The target is the Hpt domain-containing protein from Dasania, or possibly one domain of it. Its site is a mostly helical surface mixing hydrophobic and polar side chains, and the binder is a nanobody.

Target sequence: MVLEHLDMESLETLREVMGAEFTHLVETFITDSDMRVTSIAETVNAADADAIRRAAHSLKGSASNMGALSLADLCRRLESMGAESKLEETHDLLEQVRKEYSLVREALQAL

Starting nanobody: DVQLVESGGGLVQPGGSLRLSCAASESIEGIFFLAWYRQGPGEQRELVAVILIGALEIYADSVKGRFTISRDNAKNMVYLLMSNLRPEDTAVYYCNRHVSSPWGQGTQVTVSS

A model of the two together, with the target as the first chain:
């Protein structure tokens, strides 16, 4: 089961409430998140601890809001690395964020 | 977790206006969407309006042209300005991040002649 990528029960409930506008919500989330993942990668490559913290925080909030809890947890960990200036593992965690986001995006598009 | 508290409800005559407020306990700047819902007597809860992080506004057909949703990130507030109110707008109004998030107490709006 792929429940840890997306909270499907919550998303189905949201779809029922939103009706036809649910597609616009999903499309907007994907467009916004594509940009946020790119931004995170830029901050990691720049080794800018505070920028990493801020960029990861932003995607964490969006992912949590849409029920992508595993993605949100990865972002929380990257945010902590930025806040503590522990940058040695940020590239590895960035790759995990990219991989998880790819799975989240695929799951959202299949709705 | 962000706690959301609704206020601003009351008794109003048909044709009147009312502004509802949704106060957040933390910053809402990074929150992708926030929404107003309502539940009338004996009715299921229904979406009223949504405001997305990019300022896109989505409205239920029944309130288009009469209600305006807005957010003030600096004050951690989301608003619902209701105009030209009708008896069928009578409901408890709720502000929430997601339908799966805990619901607050809501704020009662009663439109009565």
């Amino acid at each position: 089961m792929v429940l840890e990528h997306l909270d499907m029960e919550s998303l189905e409930t949201l779809r029922e409430v939103m009706g036809a506008e649910f597609t616009h919500l999903v499309e907007t989330f994907i467009t916004d998140s594509d940009m946020r993942v790119t931004s995170i990668a830029e901050t990691v490559n720049a080794a800018d601890a505070d920028a990493i913290r801020r960029a990861a925080h932003s995607l964490k909030g969006s992912a949590s809001n849409m029920g992508a809890l595993s993605l949100a947890d990865l972002c929380r960990r990257l945010e902590s690395m930025g806040a503590e200036s522990k940058l040695e593992e940020t590239h590895d965690l960035l790759e995990q964020v990219r991989k998880e986001y790819s799975l989240v995006r695929e799951a959202l598009q299949a709705l | 977790d962000v706690q959301l508290v609704e206020s601003g409800g009351g008794l109003v005559q048909p044709g009147g206006s009312l502004r509802l407020s949704c106060a957040a306990s933390e910053s809402i700047e990074g929150i992708f969407f926030l929404a107003w819902y309502r539940q009338g007597p004996g009715e299921q809860r229904e979406l009223v309006a949504v405001i997305l992080i990019g300022a896109l506004e989505i409205y239920a057909d029944s309130v288009k042209g009469r209600f305006t949703i807005s957010r003030d990130n600096a004050k951690n507030m989301v608003y619902l300005l209701m105009s030209n109110l009708r008896p069928e707008d009578t409901a408890v109004y709720y502000c929430n991040r997601h339908v799966s998030s805990p619901w607050g107490q809501g704020t009662q709006v009663t439109v009565s002649s």

All structures and outcomes here are computed predictions, and none has been measured. Numbering is sequential along each chain, and residues belong to the binder unless marked as the target's. Each step alters the parent sequence, the leading design so far, and only steps that improve on it are carried forward.

Q: What follows from I31→V and F32→N in CDR1, with S100→D in CDR3?

A: Predicted affinity falls, and the variant cannot be placed reliably. In the parent, F32 nestles among target L25, T28, F29, S62, N65 and M66, a largely hydrophobic patch that asparagine probably suits poorly. S100, which hydrogen-bonds to target S10, also changes, so the blame may be shared.

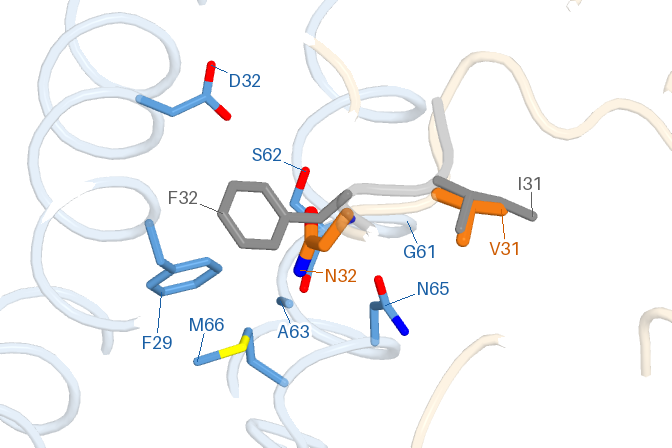
F32→N and I31→V overlaid on the parent's pose near target F29, N65 and M66, with old side chains gray, new ones orange and target residues blue. Throughout, dashed lines are the polar contacts of just the one model drawn; a bond that most other predictions lack is treated as absent in the text.

Q: How do F32→V, I58→M in CDR2 and V99→I in CDR3 fare?

A: They are predicted to be neutral. V32 keeps target F29, S62 and M66 but no longer reaches target L25 or T28. M58 adds target M18, while I99 gives up target V17, so gains and losses may cancel.

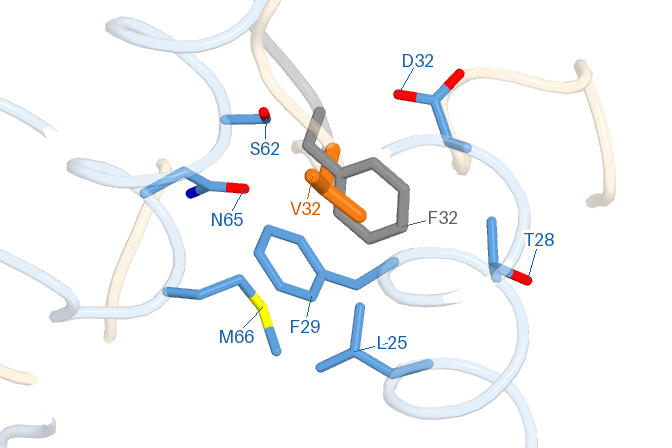
F32→V beside target L25, F29 and M66.

Q: What about F33→L, L52→I and H98→I, one in each CDR?

A: They bring a large predicted gain, and all are kept. I52 settles against target M18, L25 and T28, where leucine only grazed target L25. Position 98 trades target S10 for hydrophobic target V17. The smaller L33 packs less widely but keeps its backbone hydrogen bond to target N65, while S27 and R97 gain bonds to target H57 and G61, respectively. Better hydrophobic matching may help, though no single change can be credited.

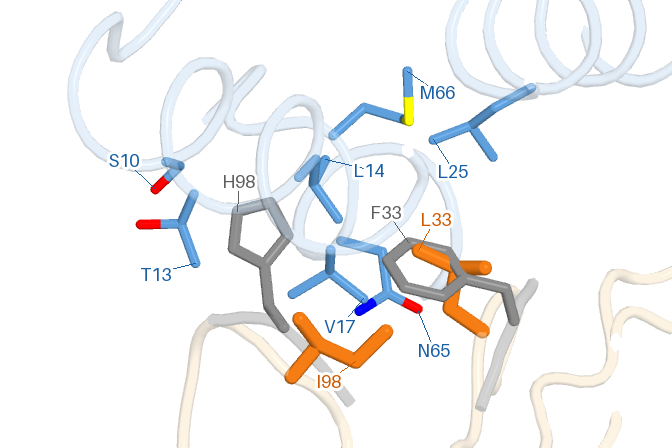
F33→L and H98→I near target S10, V17, L25 and N65.

Q: What do F32→M, I98→L and V99→L do to this parent sequence?

A: Predicted affinity falls sharply, and no dependable pose emerges. The parent's I98 lies against target V17, and V99 against target S10 and L14. Every replacement is hydrophobic, which suggests that shape matters too.

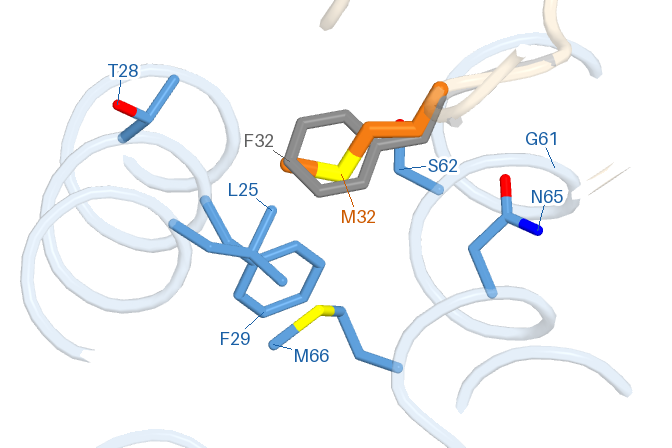
F32→M among target L25, F29 and M66.

Q: How do E29→A and I31→V in CDR1 combine with I52→S?

A: The variant scores far below its parent. Positions 29 and 31 remain peripheral, but serine gives up I52's packing against target M18, L25 and T28. Hydrogen bonds to target H57 and S64 also vanish. Either loss could matter in this pose.

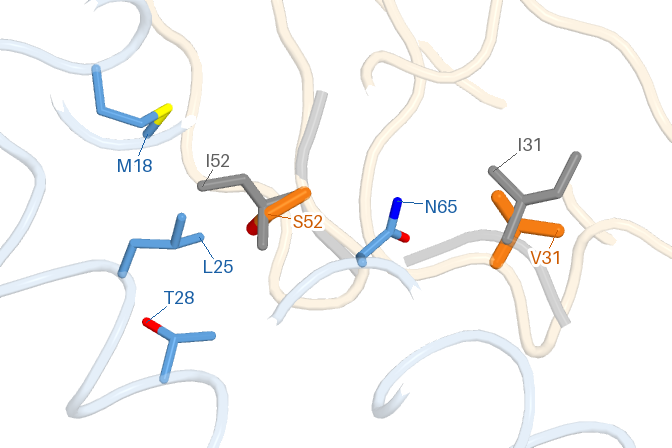
I52→S and I31→V near target M18, L25, T28 and N65.

Q: What is the effect of F32→P, L56→I in CDR2 and R97→I in CDR3?

A: It is a large predicted loss, with the pose left uncertain. Isoleucine cannot reproduce R97's side-chain hydrogen bonds to target G61 and S64, and proline removes the aromatic ring while constraining the loop. Both are plausible causes.

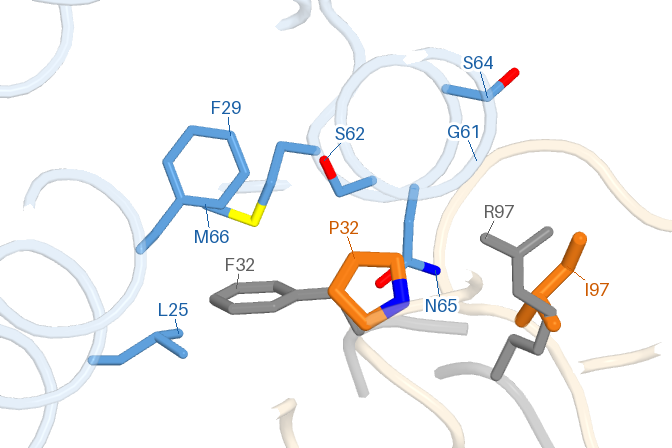
F32→P and R97→I near target F29, G61, S64 and N65.

Q: Suppose L56→I is paired with V99→N instead?

A: The pair underperforms in silico. Position 56 still rests on target H24. N99 gives up target L14 and hydrogen-bonds to the backbone of target S10 and N65, but S27 and R97 lose their backbone bonds to the target, perhaps offsetting the new ones.

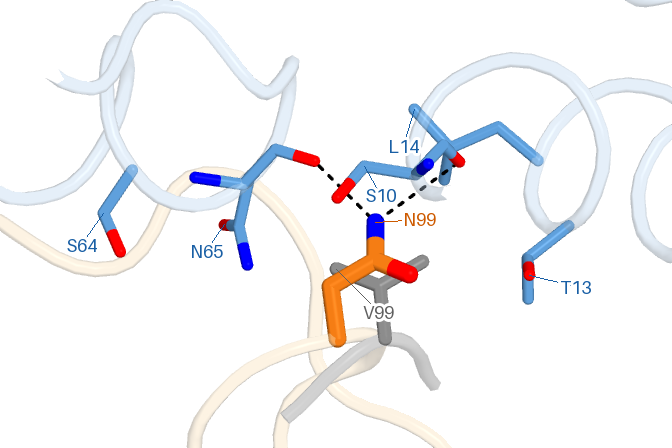
V99→N near target S10, L14 and N65.

Q: What happens with E57→T and I58→G in CDR2?

A: Predicted affinity rises, and both join the parent sequence. I58's packing against target M18 and E21 is lost, and the new residues only brush the surface. However, the nanobody shifts: G30's backbone bonds to target R36 and V50 meets target V17, while F32's backbone bond to target N65 disappears. Trimming CDR2 may permit a better overall fit.

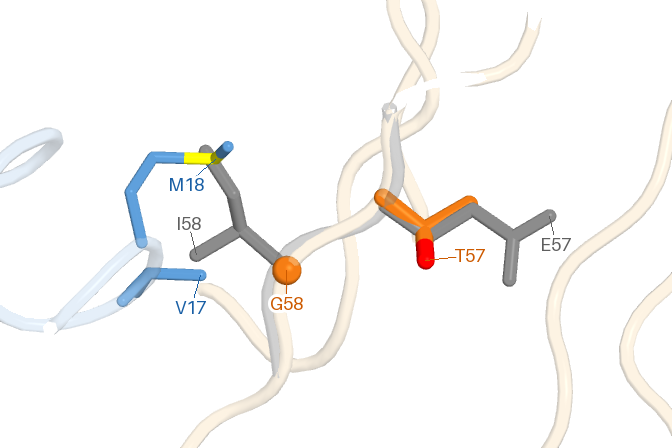
I58→G and E57→T near target V17 and M18, with the old binder overlaid on the new pose.

Q: How does the design respond to G30→S, F32→N and L33→V in CDR1?

A: The set is predicted to be strongly deleterious, and its placement is unresolved. In the parent, F32 covers the patch around target F29, and L33 meets target L14 and N65. Shrinking both, and making one polar, probably leaves that surface poorly filled.

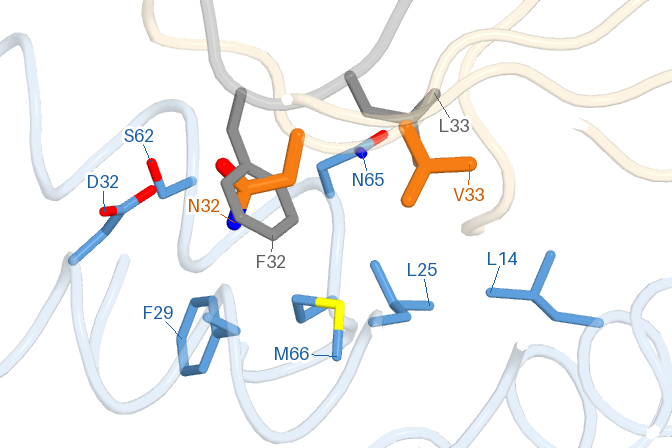
F32→N and L33→V near target L14, F29 and N65.

Q: What comes of F32→D with I53→G and G58→T in CDR2?

A: A steep predicted loss follows, without a trustworthy pose. Aspartate would put a negative charge in a hydrophobic patch beside the target's acidic D32, a likely mismatch. I53 and G58 make little contact, but moving glycines around could reshape CDR2.

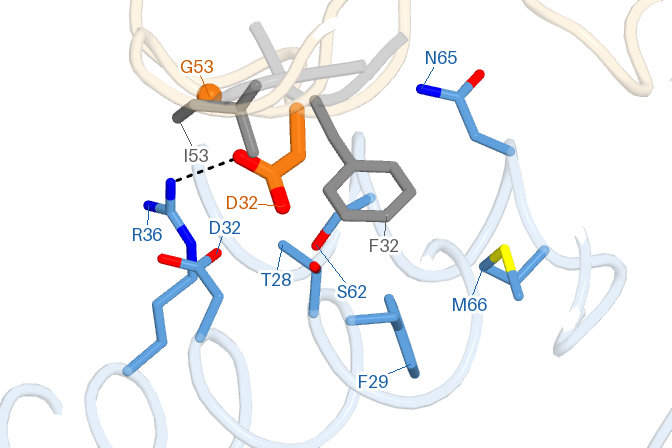
F32→D and I53→G near target F29, D32 and R36.

Q: Where do L33→F, I53→M and I98→F leave the design?

A: It scores well below the parent. F33 adds target L25 and M66, and M53 reaches target D32. Yet position 98 loses target S64, F32 loses target M66, and V50 loses target V17. The added rings may displace existing packing.

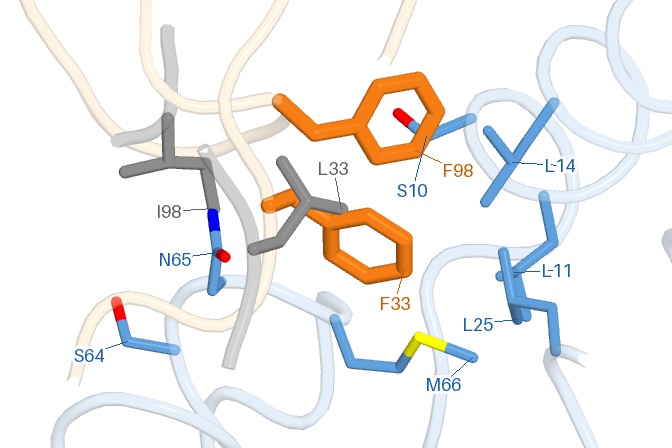
L33→F and I98→F near target L14, S64 and M66.

Q: And L56→F, T57→G and Y59→F, all in CDR2?

A: Predicted affinity falls a long way. Position 56 loses target L25, and backbone hydrogen bonds disappear between position 59 and target V17 and between G30 and target R36. Tyrosine's hydroxyl did not make the former bond, so altered loop positioning is a likelier explanation.

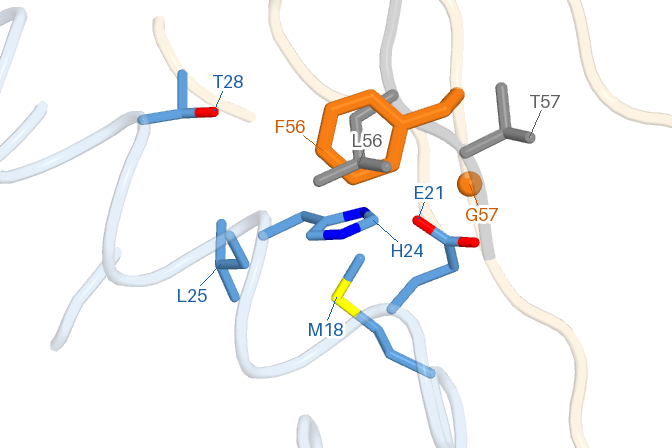
L56→F and T57→G near target M18, E21, H24 and L25.

Q: What results from G30→P with V50→P and Y59→W in CDR2?

A: The variant badly underperforms in silico and has no well-defined pose. In the parent, G30 bonds to target R36, while V50 and Y59 both engage target V17. Prolines lack a backbone NH and restrict geometry, so they may disturb this arrangement.

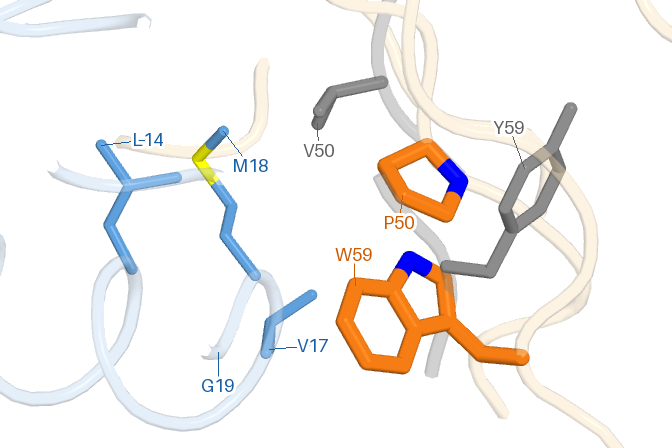
V50→P and Y59→W near target L14, V17 and M18.

Q: How do I52→S, L56→I and V99→N perform together?

A: They are predicted to be beneficial and are carried forward. V99 had no lasting contact, whereas N99 hydrogen-bonds to target S10 and the backbone of target S64 and N65. Position 56 swaps target L25 for target T28. S52 largely releases target L25, but L33 picks it up, and V50 moves onto target L14 and M18. All three changes appeared in earlier losses, so their value probably depends on the shifted pose or on one another.

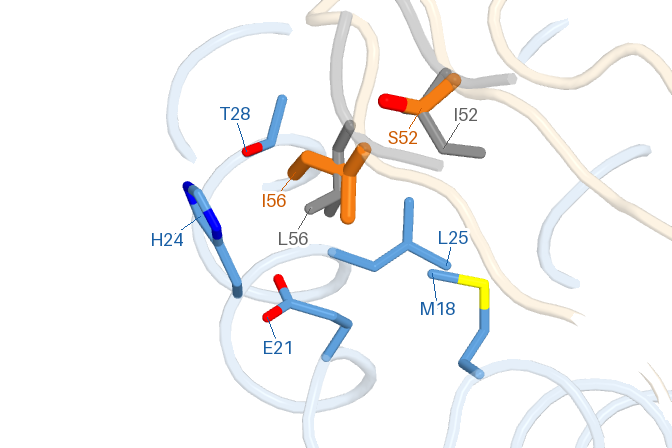
L56→I and I52→S near target M18, L25 and T28.

Q: What do I56→R and I98→L bring?

A: The result is a predicted loss. R56 forms a salt bridge with target E21 but surrenders packing against target M18 and T28. L98 adds target L14, while N99 loses its bonds to target S64 and N65. The charge pair apparently cannot repay these losses.

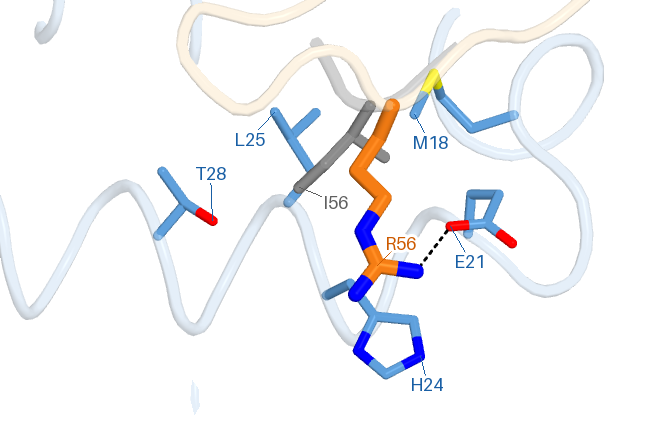
I56→R near target M18, E21, H24 and T28.

Q: How does a variant with F32→L, L33→W and T57→W compare?

A: It scores far below the parent, with no credible pose. F32 and L33 both lie against target L25 and N65, so shrinking one and enlarging the other may spoil their fit. T57 only skims target M18 and E21, and tryptophan's effect there is unknown.

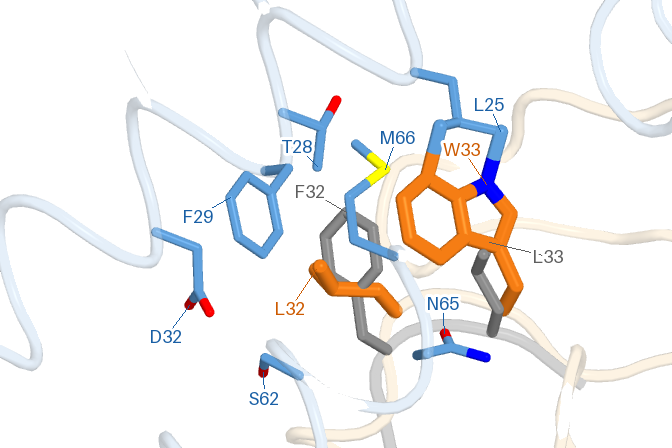
F32→L and L33→W near target L25, F29 and N65.

The best design comes from step 14 and scores far above the start in silico. Its net changes are F33→L, L52→S, L56→I, E57→T, I58→G, H98→I and V99→N.

Final nanobody: DVQLVESGGGLVQPGGSLRLSCAASESIEGIFLLAWYRQGPGEQRELVAVISIGAITGYADSVKGRFTISRDNAKNMVYLLMSNLRPEDTAVYYCNRINSSPWGQGTQVTVSS

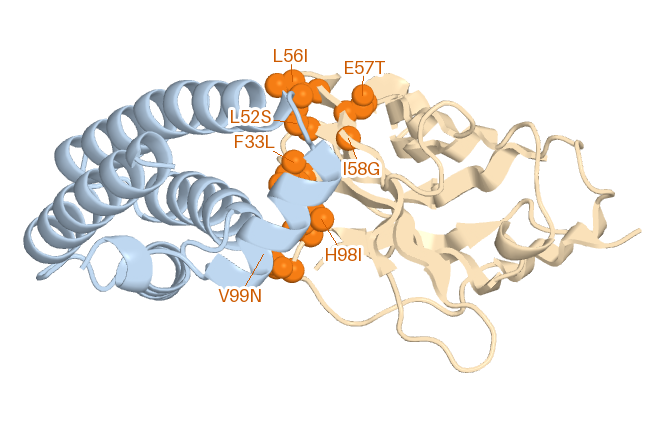
The final complex, with the target pale blue, the binder pale orange and side chains that differ from the start as orange spheres.

Against this target, the predictions favor a hydrophobic center edged with hydrogen bonds. F32 covers target L25, F29 and M66, with L33 alongside. Aliphatic side chains at framework L47 and at V50 and I56 in CDR2 cover the surface around target L14, V17 and M18, while positions 57 and 58 stay small. The backbones of L33 and I98 bond to target N65, and that of Y59 to target V17. In this pose, an amide at position 99 links target S10, S64 and N65.

The predictions disfavor prolines at contact positions, added aromatic bulk at 33 and 98, and trading packing at 56 for charge. They also favor keeping F32, since only the variant with valine there held level. Because changes always came in groups, these preferences for individual positions remain inferences.